# Antibody variants against a bacterial restriction endonuclease

A glutamate in a loop of the target, a bacterial restriction endonuclease, stands beside an aspartate and gives this site its acidic character. The binder is an antibody Fv, numbered sequentially along each chain. All structures and binding changes described here are computational predictions, not experimental observations.

Target sequence: MKFVTSFKIGQVVSNNDIVSEFKVGNMGGMRRSLTTGTLVIIADHTKSLYDDKYYNQEIHYTGMGKYGDQVLKSQNRTLAESNTNGVEVHLFEVFEPKKYTYQGIVKLVDEPYQEVQKDENKIPRKVWIFPLKKIQYIEEK

Starting heavy and light chains: VH: QVQLVQSGAEVKKPGASVKVSCKAFGYTFTLHYIHWVRQAPGQGLEWVGWIAGALGLARYAQKFQGRVTMTRDTSISTAYMELSRLRSDDTAVYYCARRQKLGHTSAIYYWGQGTMVTVSS VL: DIQMTQSPSSVSASVGDRVTIACQASQSVDDYLNWYQQRPGKAPQLLIYKASNLASGVPSRFSGSGSGTDFTLTINSLQPEDFATYYCQQYLDQRYTFGGGTKLEIK

This is the structural model for those sequences.
Amino acid sequence: MKFVTSFKIGQVVSNNDIVSEFKVGNMGGMRRSLTTGTLVIIADHTKSLYDDKYYNQEIHYTGMGKYGDQVLKSQNRTLAESNTNGVEVHLFEVFEPKKYTYQGIVKLVDEPYQEVQKDENKIPRKVWIFPLKKIQYIEEK
Amino acid sequence: QVQLVQSGAEVKKPGASVKVSCKAFGYTFTLHYIHWVRQAPGQGLEWVGWIAGALGLARYAQKFQGRVTMTRDTSISTAYMELSRLRSDDTAVYYCARRQKLGHTSAIYYWGQGTMVTVSS
Amino acid sequence: DIQMTQSPSSVSASVGDRVTIACQASQSVDDYLNWYQQRPGKAPQLLIYKASNLASGVPSRFSGSGSGTDFTLTINSLQPEDFATYYCQQYLDQRYTFGGGTKLEIK
């Protein structure tokens, strides 16, 4: 049976609400649940300006890995393969601390790429970027 | 300067397999997918599939599922497409291709020279 | 796979004419659609990307429009070098599909 969330787009929820609804862990920007067949991704705009950027209704999401060059393993791999692995990707955005705005299902719409970004200690490293688009923008246009 | 150089023409009999290579120059091979597109004589373009340089993950058009295998060797920046159980209607020029970044989007832009595969009895 | 239906399959036109080529997707592809030009004996060349953006070096007589399922390539004031076959191509779900092509012949 396919997982369907009760959250509505634009609904503001807590971290505990996400954990309870999606059966995911309570930490990290990418949280996988085998139970719901989902990957929850968090775009937290309160912590860094260059982590996630919008381009023509695409969110270019920065992968996992705080230090050093990121690799396509773990949830970075899950996201890179999301058009073929059956995992449904759900986006939350944080504009204020502890408030998670549900943004719906997102789909990988272009090839992942690398760019250089500085880590929190200002050390340059290669990150993986995932071009994602909210499914409502695809289907309604 | 990005360049894709393909292996030479092949002549095969029905039922055989063919493996076409595509060597990449002028960019970091693992950062991009390689696409394969074919064109039968006098016919249109047909996407066969792609392979991700870093992951080795490949995805194929439904028509070729079960007959095509894409691989790569990152140590020599080379992608491969193998098509098995060849039929006469597999006669085509086979291109490898890569996308170019165009601001915040991209499109297939770089093409290999093509490899003619002829399947005849 | 998403099917791309391209019409007409061929068109004969004179230098100076306006030519319109249509492309229809079996389901919405938003604006994830490209147009390619292929001259005889050559590899395809990118003409229009993301439905309406002109690729570098492409003359302004070419334009693309549309989104969703219905797309149009327009050539204003046809030139002799425009004798080629034109393909639309969608890429929404990282599964690529080309249209059947439109052969443009100069009469």

Binder residues are marked heavy or light. In the starting model, the acidic pair, target D110 and E111, meets CDR-H1 and CDR-H3. Each round alters the parent sequence, meaning the best design so far.

## 1. Heavy H104->Y

Heavy H104->Y may render the binder far less potent than the parent sequence, by prediction. The CDR-H3 histidine rests against target Y55, whereas the variant cannot be placed reliably. The larger tyrosine ring perhaps does not fit, and histidine stays.

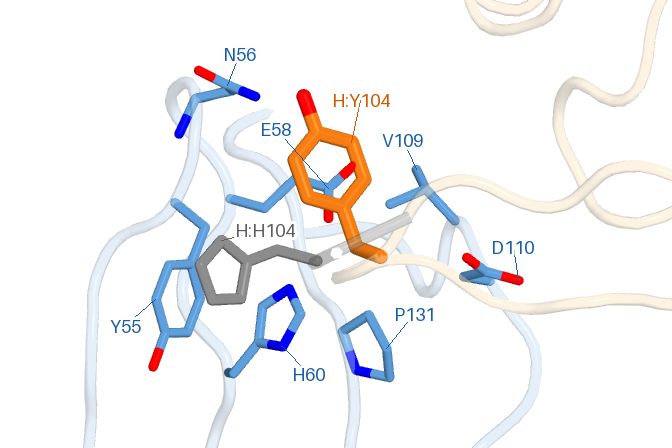
Heavy H104->Y is overlaid on the parent pose near target Y55, with the old side chain gray, the new one orange and target residues blue. Here and below, any dashes link polar atoms that lie close in one sampled model; the text follows the consensus of the predictions, so the two can differ.

## 2. Heavy R99->D

With heavy R99->D, binding drops sharply, per the model. This CDR-H3 arginine forms salt bridges with target D110 and E111. Aspartate yields no dependable structure, plausibly because its carboxylate repels the acidic pair, and it is discarded.

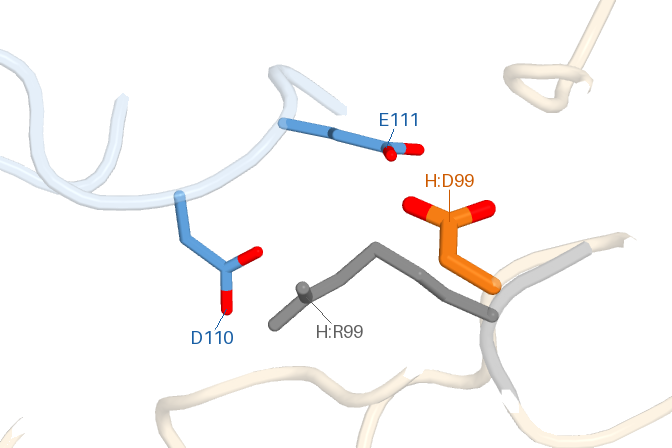
Heavy R99->D is superimposed on the parent pose beside target D110 and E111.

## 3. Light Q94->M

Light Q94->M seems strongly favorable to predicted binding. In CDR-L3, glutamine hydrogen-bonds to target N83 and touches L108. Methionine gives up that bond but lies along target L108, V109, D110 and E111. Elsewhere, light S28 reaches target K141, and heavy R59 loses its hydrogen bond to the target N83 backbone. Broader packing by a flexible, nonpolar side chain apparently outweighs the polar losses, and the variant becomes the parent sequence.

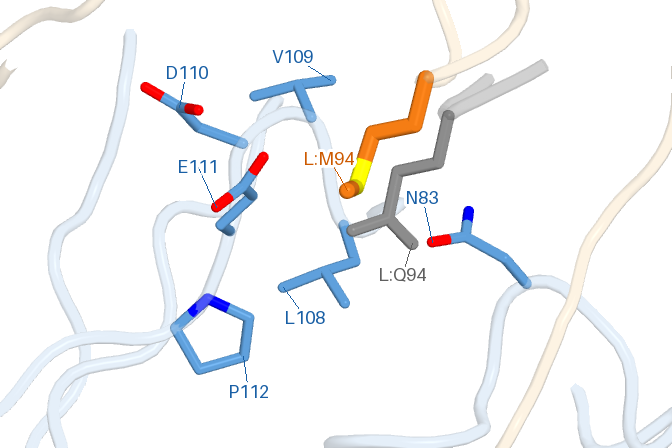
Light Q94->M is shown with target N83 and L108 through P112.

## 4. Heavy S106->V

The modelled grip of the heavy S106->V variant loosens greatly. The CDR-H3 serine hydrogen-bonds to target D110, and valine has no hydroxyl to offer. That loss is a likely cause, although the variant's placement is too uncertain to confirm it. Serine is retained.

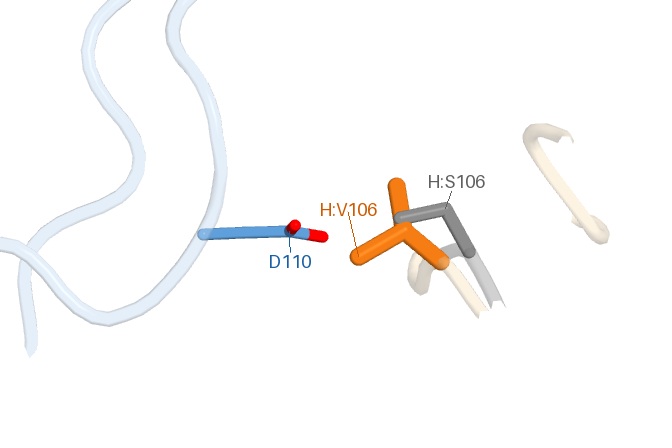
Heavy S106->V is laid onto the parent pose next to target D110.

## 5. Light M94->K

Light M94->K is predicted to make the binder much less potent. Methionine's packing along target L108 to E111 gives way to an unresolved interface. Lysine is similarly long and flexible, so the cost may lie in burying its charge, even near acidic residues. Methionine stays.

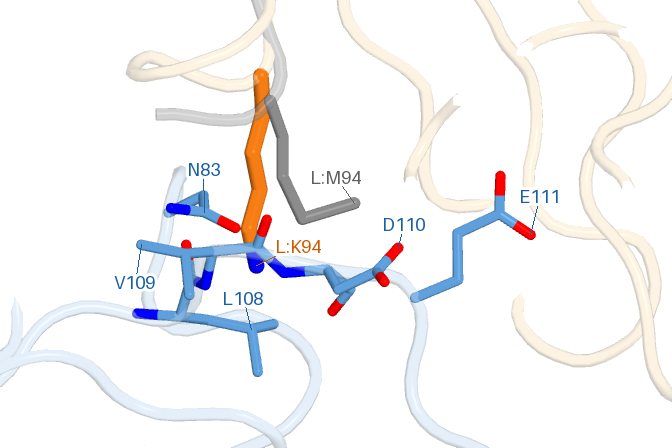
Light M94->K is overlaid on the parent pose by target N83 and L108 through E111.

## 6. Heavy Y33->V and heavy L55->I

When heavy Y33->V and heavy L55->I are tried together, computed binding falls steeply. The CDR-H1 tyrosine covers target E111 and P112 and makes a backbone hydrogen bond to E111, while the CDR-H2 leucine nestles against target L72, R77 and E81. The beta-branched replacements may fit these surfaces poorly, but no trustworthy complex emerges and neither can be blamed alone. Both are dropped.

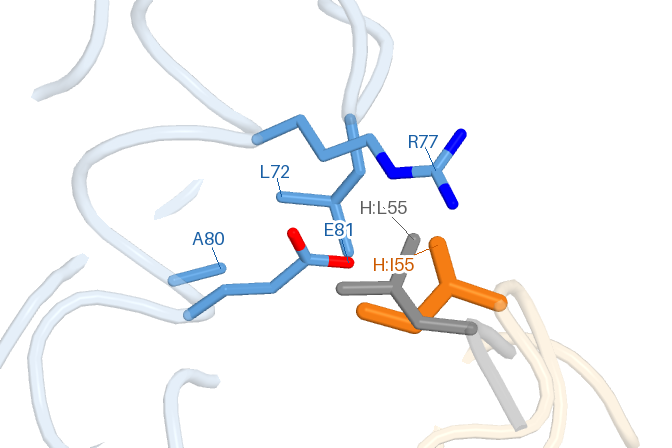
Heavy L55->I is shown among target L72, R77, A80 and E81.

## 7. Heavy R99->L and heavy K101->R

Placed in the parent sequence, heavy R99->L and heavy K101->R appear favorable to modelled binding. Leucine still touches target E111 but forfeits the salt bridges. The new arginine keeps the lysine's contact with target Y113 and adds a salt bridge to D110, so CDR-H3 still answers the acidic loop with a positive charge.

Among other shifts, heavy H32 replaces heavy H35 as a hydrogen-bond partner of target E111, and light L92 gains contact with target K133. The individual contributions cannot be separated, and both substitutions are carried forward.

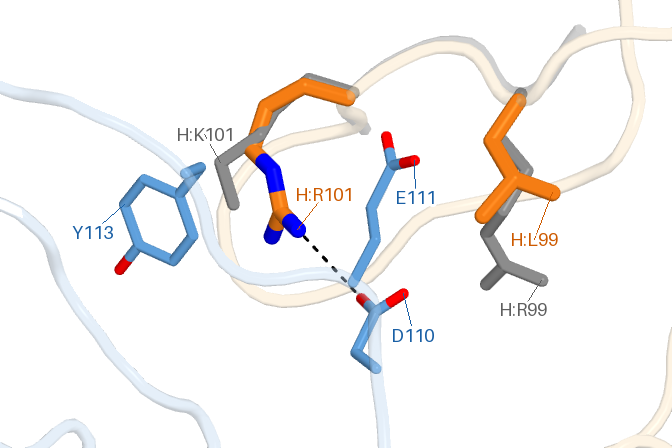
Heavy R99->L and heavy K101->R appear with target D110, E111 and Y113.

## 8. Heavy L57->W and heavy L99->W

With heavy L57->W and heavy L99->W, the predicted grip slackens markedly. In CDR-H2, heavy W57 adds target A80 to the existing E81 contact, and heavy W99 adds a hydrogen bond to target E111. However, heavy H32 loses its bond to target E111, and heavy S106 its backbone bond to target D110. The bulky rings may displace their neighbors, though the contacts hardly explain so large a decline. The parent sequence stands.

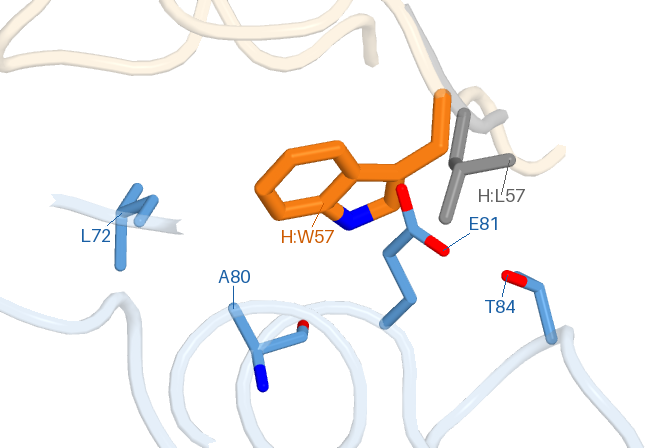
Heavy L57->W is shown near target L72, A80, E81 and T84.

## 9. Heavy Y33->R

Heavy Y33->R may leave the binder less potent, according to the model. Arginine keeps the backbone hydrogen bond to target E111 and adds bonds to target N83 and the A80 backbone. Yet the ring's packing against target E111 and P112 disappears, and heavy L31 parts from target Q114. An aromatic face seems worth more here than extra polar bonds, and tyrosine is kept.

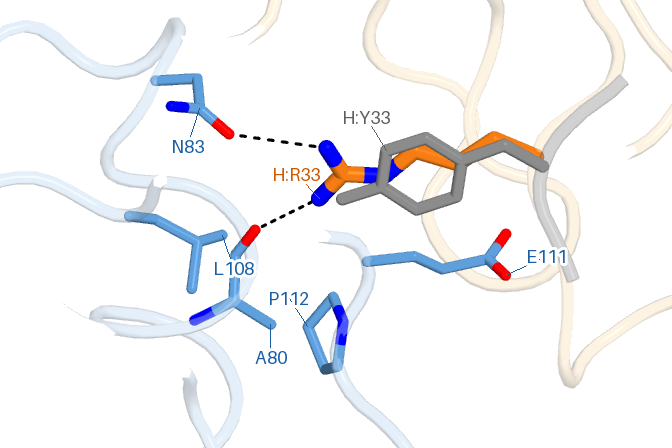
Heavy Y33->R appears among target A80, N83, E111 and P112.

## 10. Heavy L57->Y and light Y32->F

On trying heavy L57->Y with light Y32->F, predicted binding holds roughly steady. The new tyrosine touches target A80 and E81 and hydrogen-bonds to the A80 backbone. In CDR-L1, phenylalanine loses the hydroxyl's bond to target E58 but stays against E58 and K133 and reaches V109, while light K50 gains a salt bridge to target E58. Gains and losses may cancel, or both substitutions may be neutral. Neither is adopted.

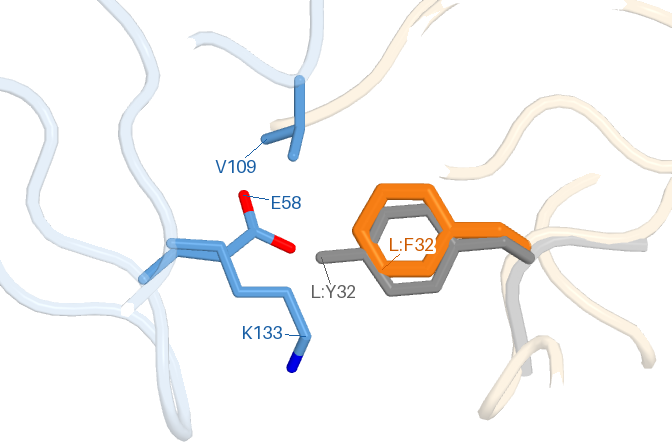
Light Y32->F is shown with target E58, V109 and K133.

## 11. Light D30->F

Light D30->F looks unfavorable to computed binding. The CDR-L1 aspartate forms a salt bridge with target K133, whereas phenylalanine lies against target K133, Y137 and I138. The added nonpolar surface apparently fails to repay the lost charge pairing, and aspartate remains.

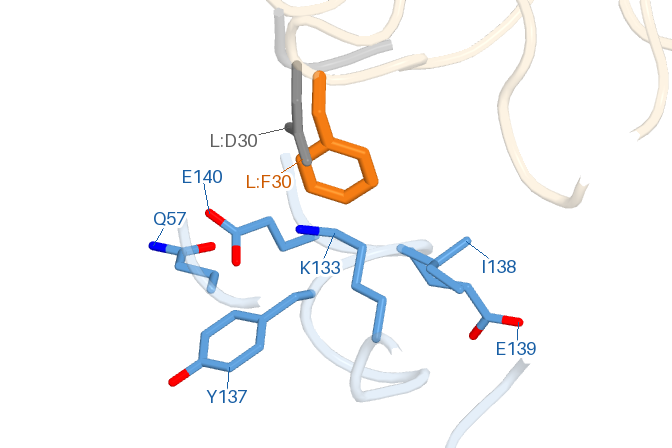
Light D30->F appears beside target K133, Y137 and I138.

## 12. Heavy L57->N

The predicted grip of the heavy L57->N variant tightens. Leucine contacts only target E81, while asparagine preserves that contact and also touches and hydrogen-bonds to target T84. Light S28 regains target K141 as well. A compact amide probably suits this polar patch better than a hydrocarbon, and the substitution enters the parent sequence.

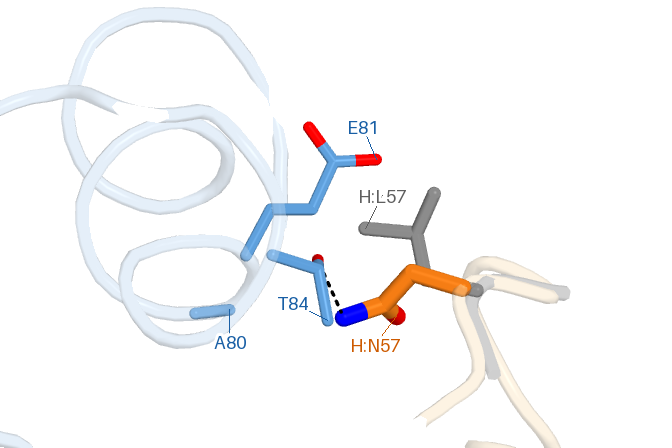
Heavy L57->N is shown with target A80, E81 and T84.

## 13. Heavy H32->D and light Y32->G

Heavy H32->D with light Y32->G is expected to render the binder far less potent. The CDR-H1 histidine hydrogen-bonds to target E111, and the light-chain tyrosine both bonds to and rests on target E58 and K133. The variant has no reliable arrangement on the target. Repulsion between carboxylates, loss of the ring, or both could be responsible, and the pair is rejected.

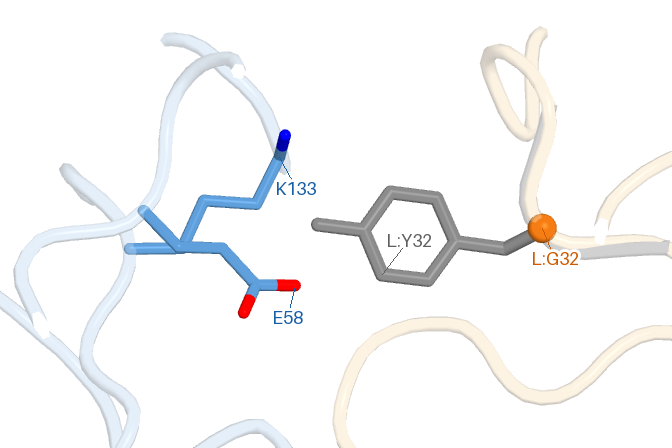
Light Y32->G is superimposed on the parent pose by target E58 and K133.

## 14. Heavy L55->R and heavy H104->I

With heavy L55->R and heavy H104->I, binding plunges, per the model. The leucine sits against target L72, R77 and E81, and the histidine against target Y55. Arginine might be repelled by target R77, and isoleucine lacks a flat ring, but the variant's position is undetermined and the effects are confounded. The parent sequence is unchanged.

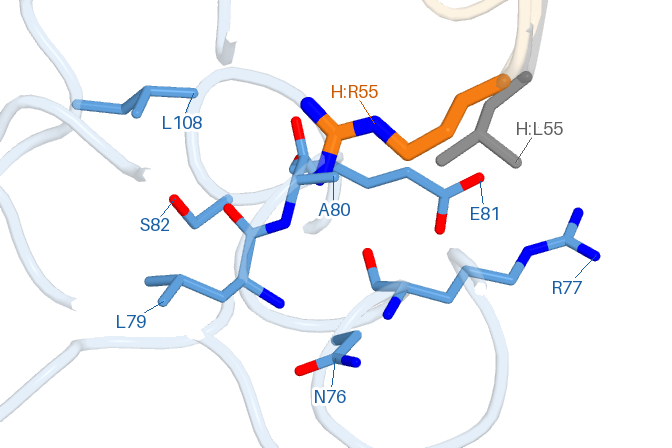
Heavy L55->R is laid onto the parent pose near target R77, A80 and E81.

## 15. Heavy L99->E and light L92->F

Heavy L99->E with light L92->F seems strongly unfavorable to predicted binding. Heavy L99 touches target E111, and light L92, in CDR-L3, touches target K133 and I138. No convincing complex forms in the model. Repulsion from the acidic loop would agree with round 2, although crowding by phenylalanine may contribute. Neither substitution is kept.

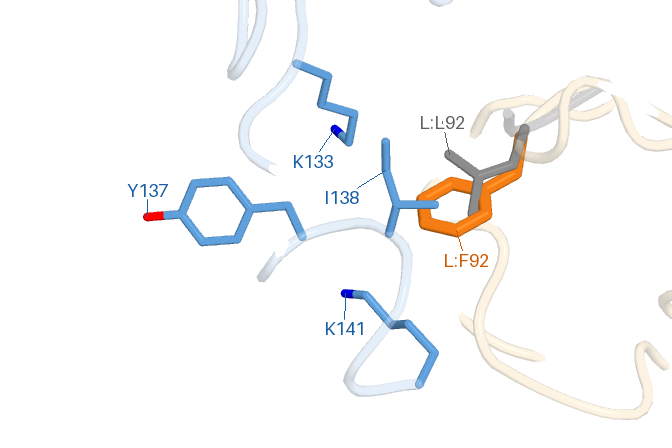
Light L92->F is overlaid on the parent pose beside target K133, Y137, I138 and K141.

## The final design and the preferences of the site

The best design comes from round 12 and combines light Q94->M with heavy R99->L, K101->R and L57->N. It is predicted to bind far better than the start, and its interface is modelled with confidence.

Final heavy and light chains: VH: QVQLVQSGAEVKKPGASVKVSCKAFGYTFTLHYIHWVRQAPGQGLEWVGWIAGALGNARYAQKFQGRVTMTRDTSISTAYMELSRLRSDDTAVYYCARLQRLGHTSAIYYWGQGTMVTVSS VL: DIQMTQSPSSVSASVGDRVTIACQASQSVDDYLNWYQQRPGKAPQLLIYKASNLASGVPSRFSGSGSGTDFTLTINSLQPEDFATYYCQQYLDMRYTFGGGTKLEIK

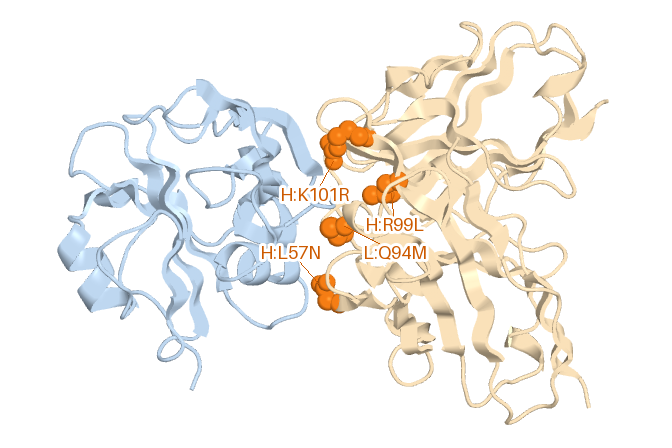
The final complex shows the target in pale blue, the binder in pale orange and side chains that differ from the start as orange spheres.

Around target D110 and E111, the predictions favor a positive charge, hydrogen-bond donors and close packing. Heavy R101, in company with heavy L99, supplies the charge, heavy H32 and S106 the donors, and aromatic heavy Y33 and nonpolar light M94 the packing. Farther out, they favor a small amide at heavy 57 for target T84, an acid at light 30 for target K133, and histidine at heavy 104 for target Y55. Leucine at heavy 55 and an aromatic ring at light 32 are supported only by paired substitutions.

The predictions disfavor an acid at heavy 99, lysine at light 94, tyrosine at heavy 104 and valine in place of the heavy 106 serine. They also caution against paired tryptophans at heavy 57 and 99, and against trading the heavy 33 ring or the light 30 salt bridge simply to reach more of the target.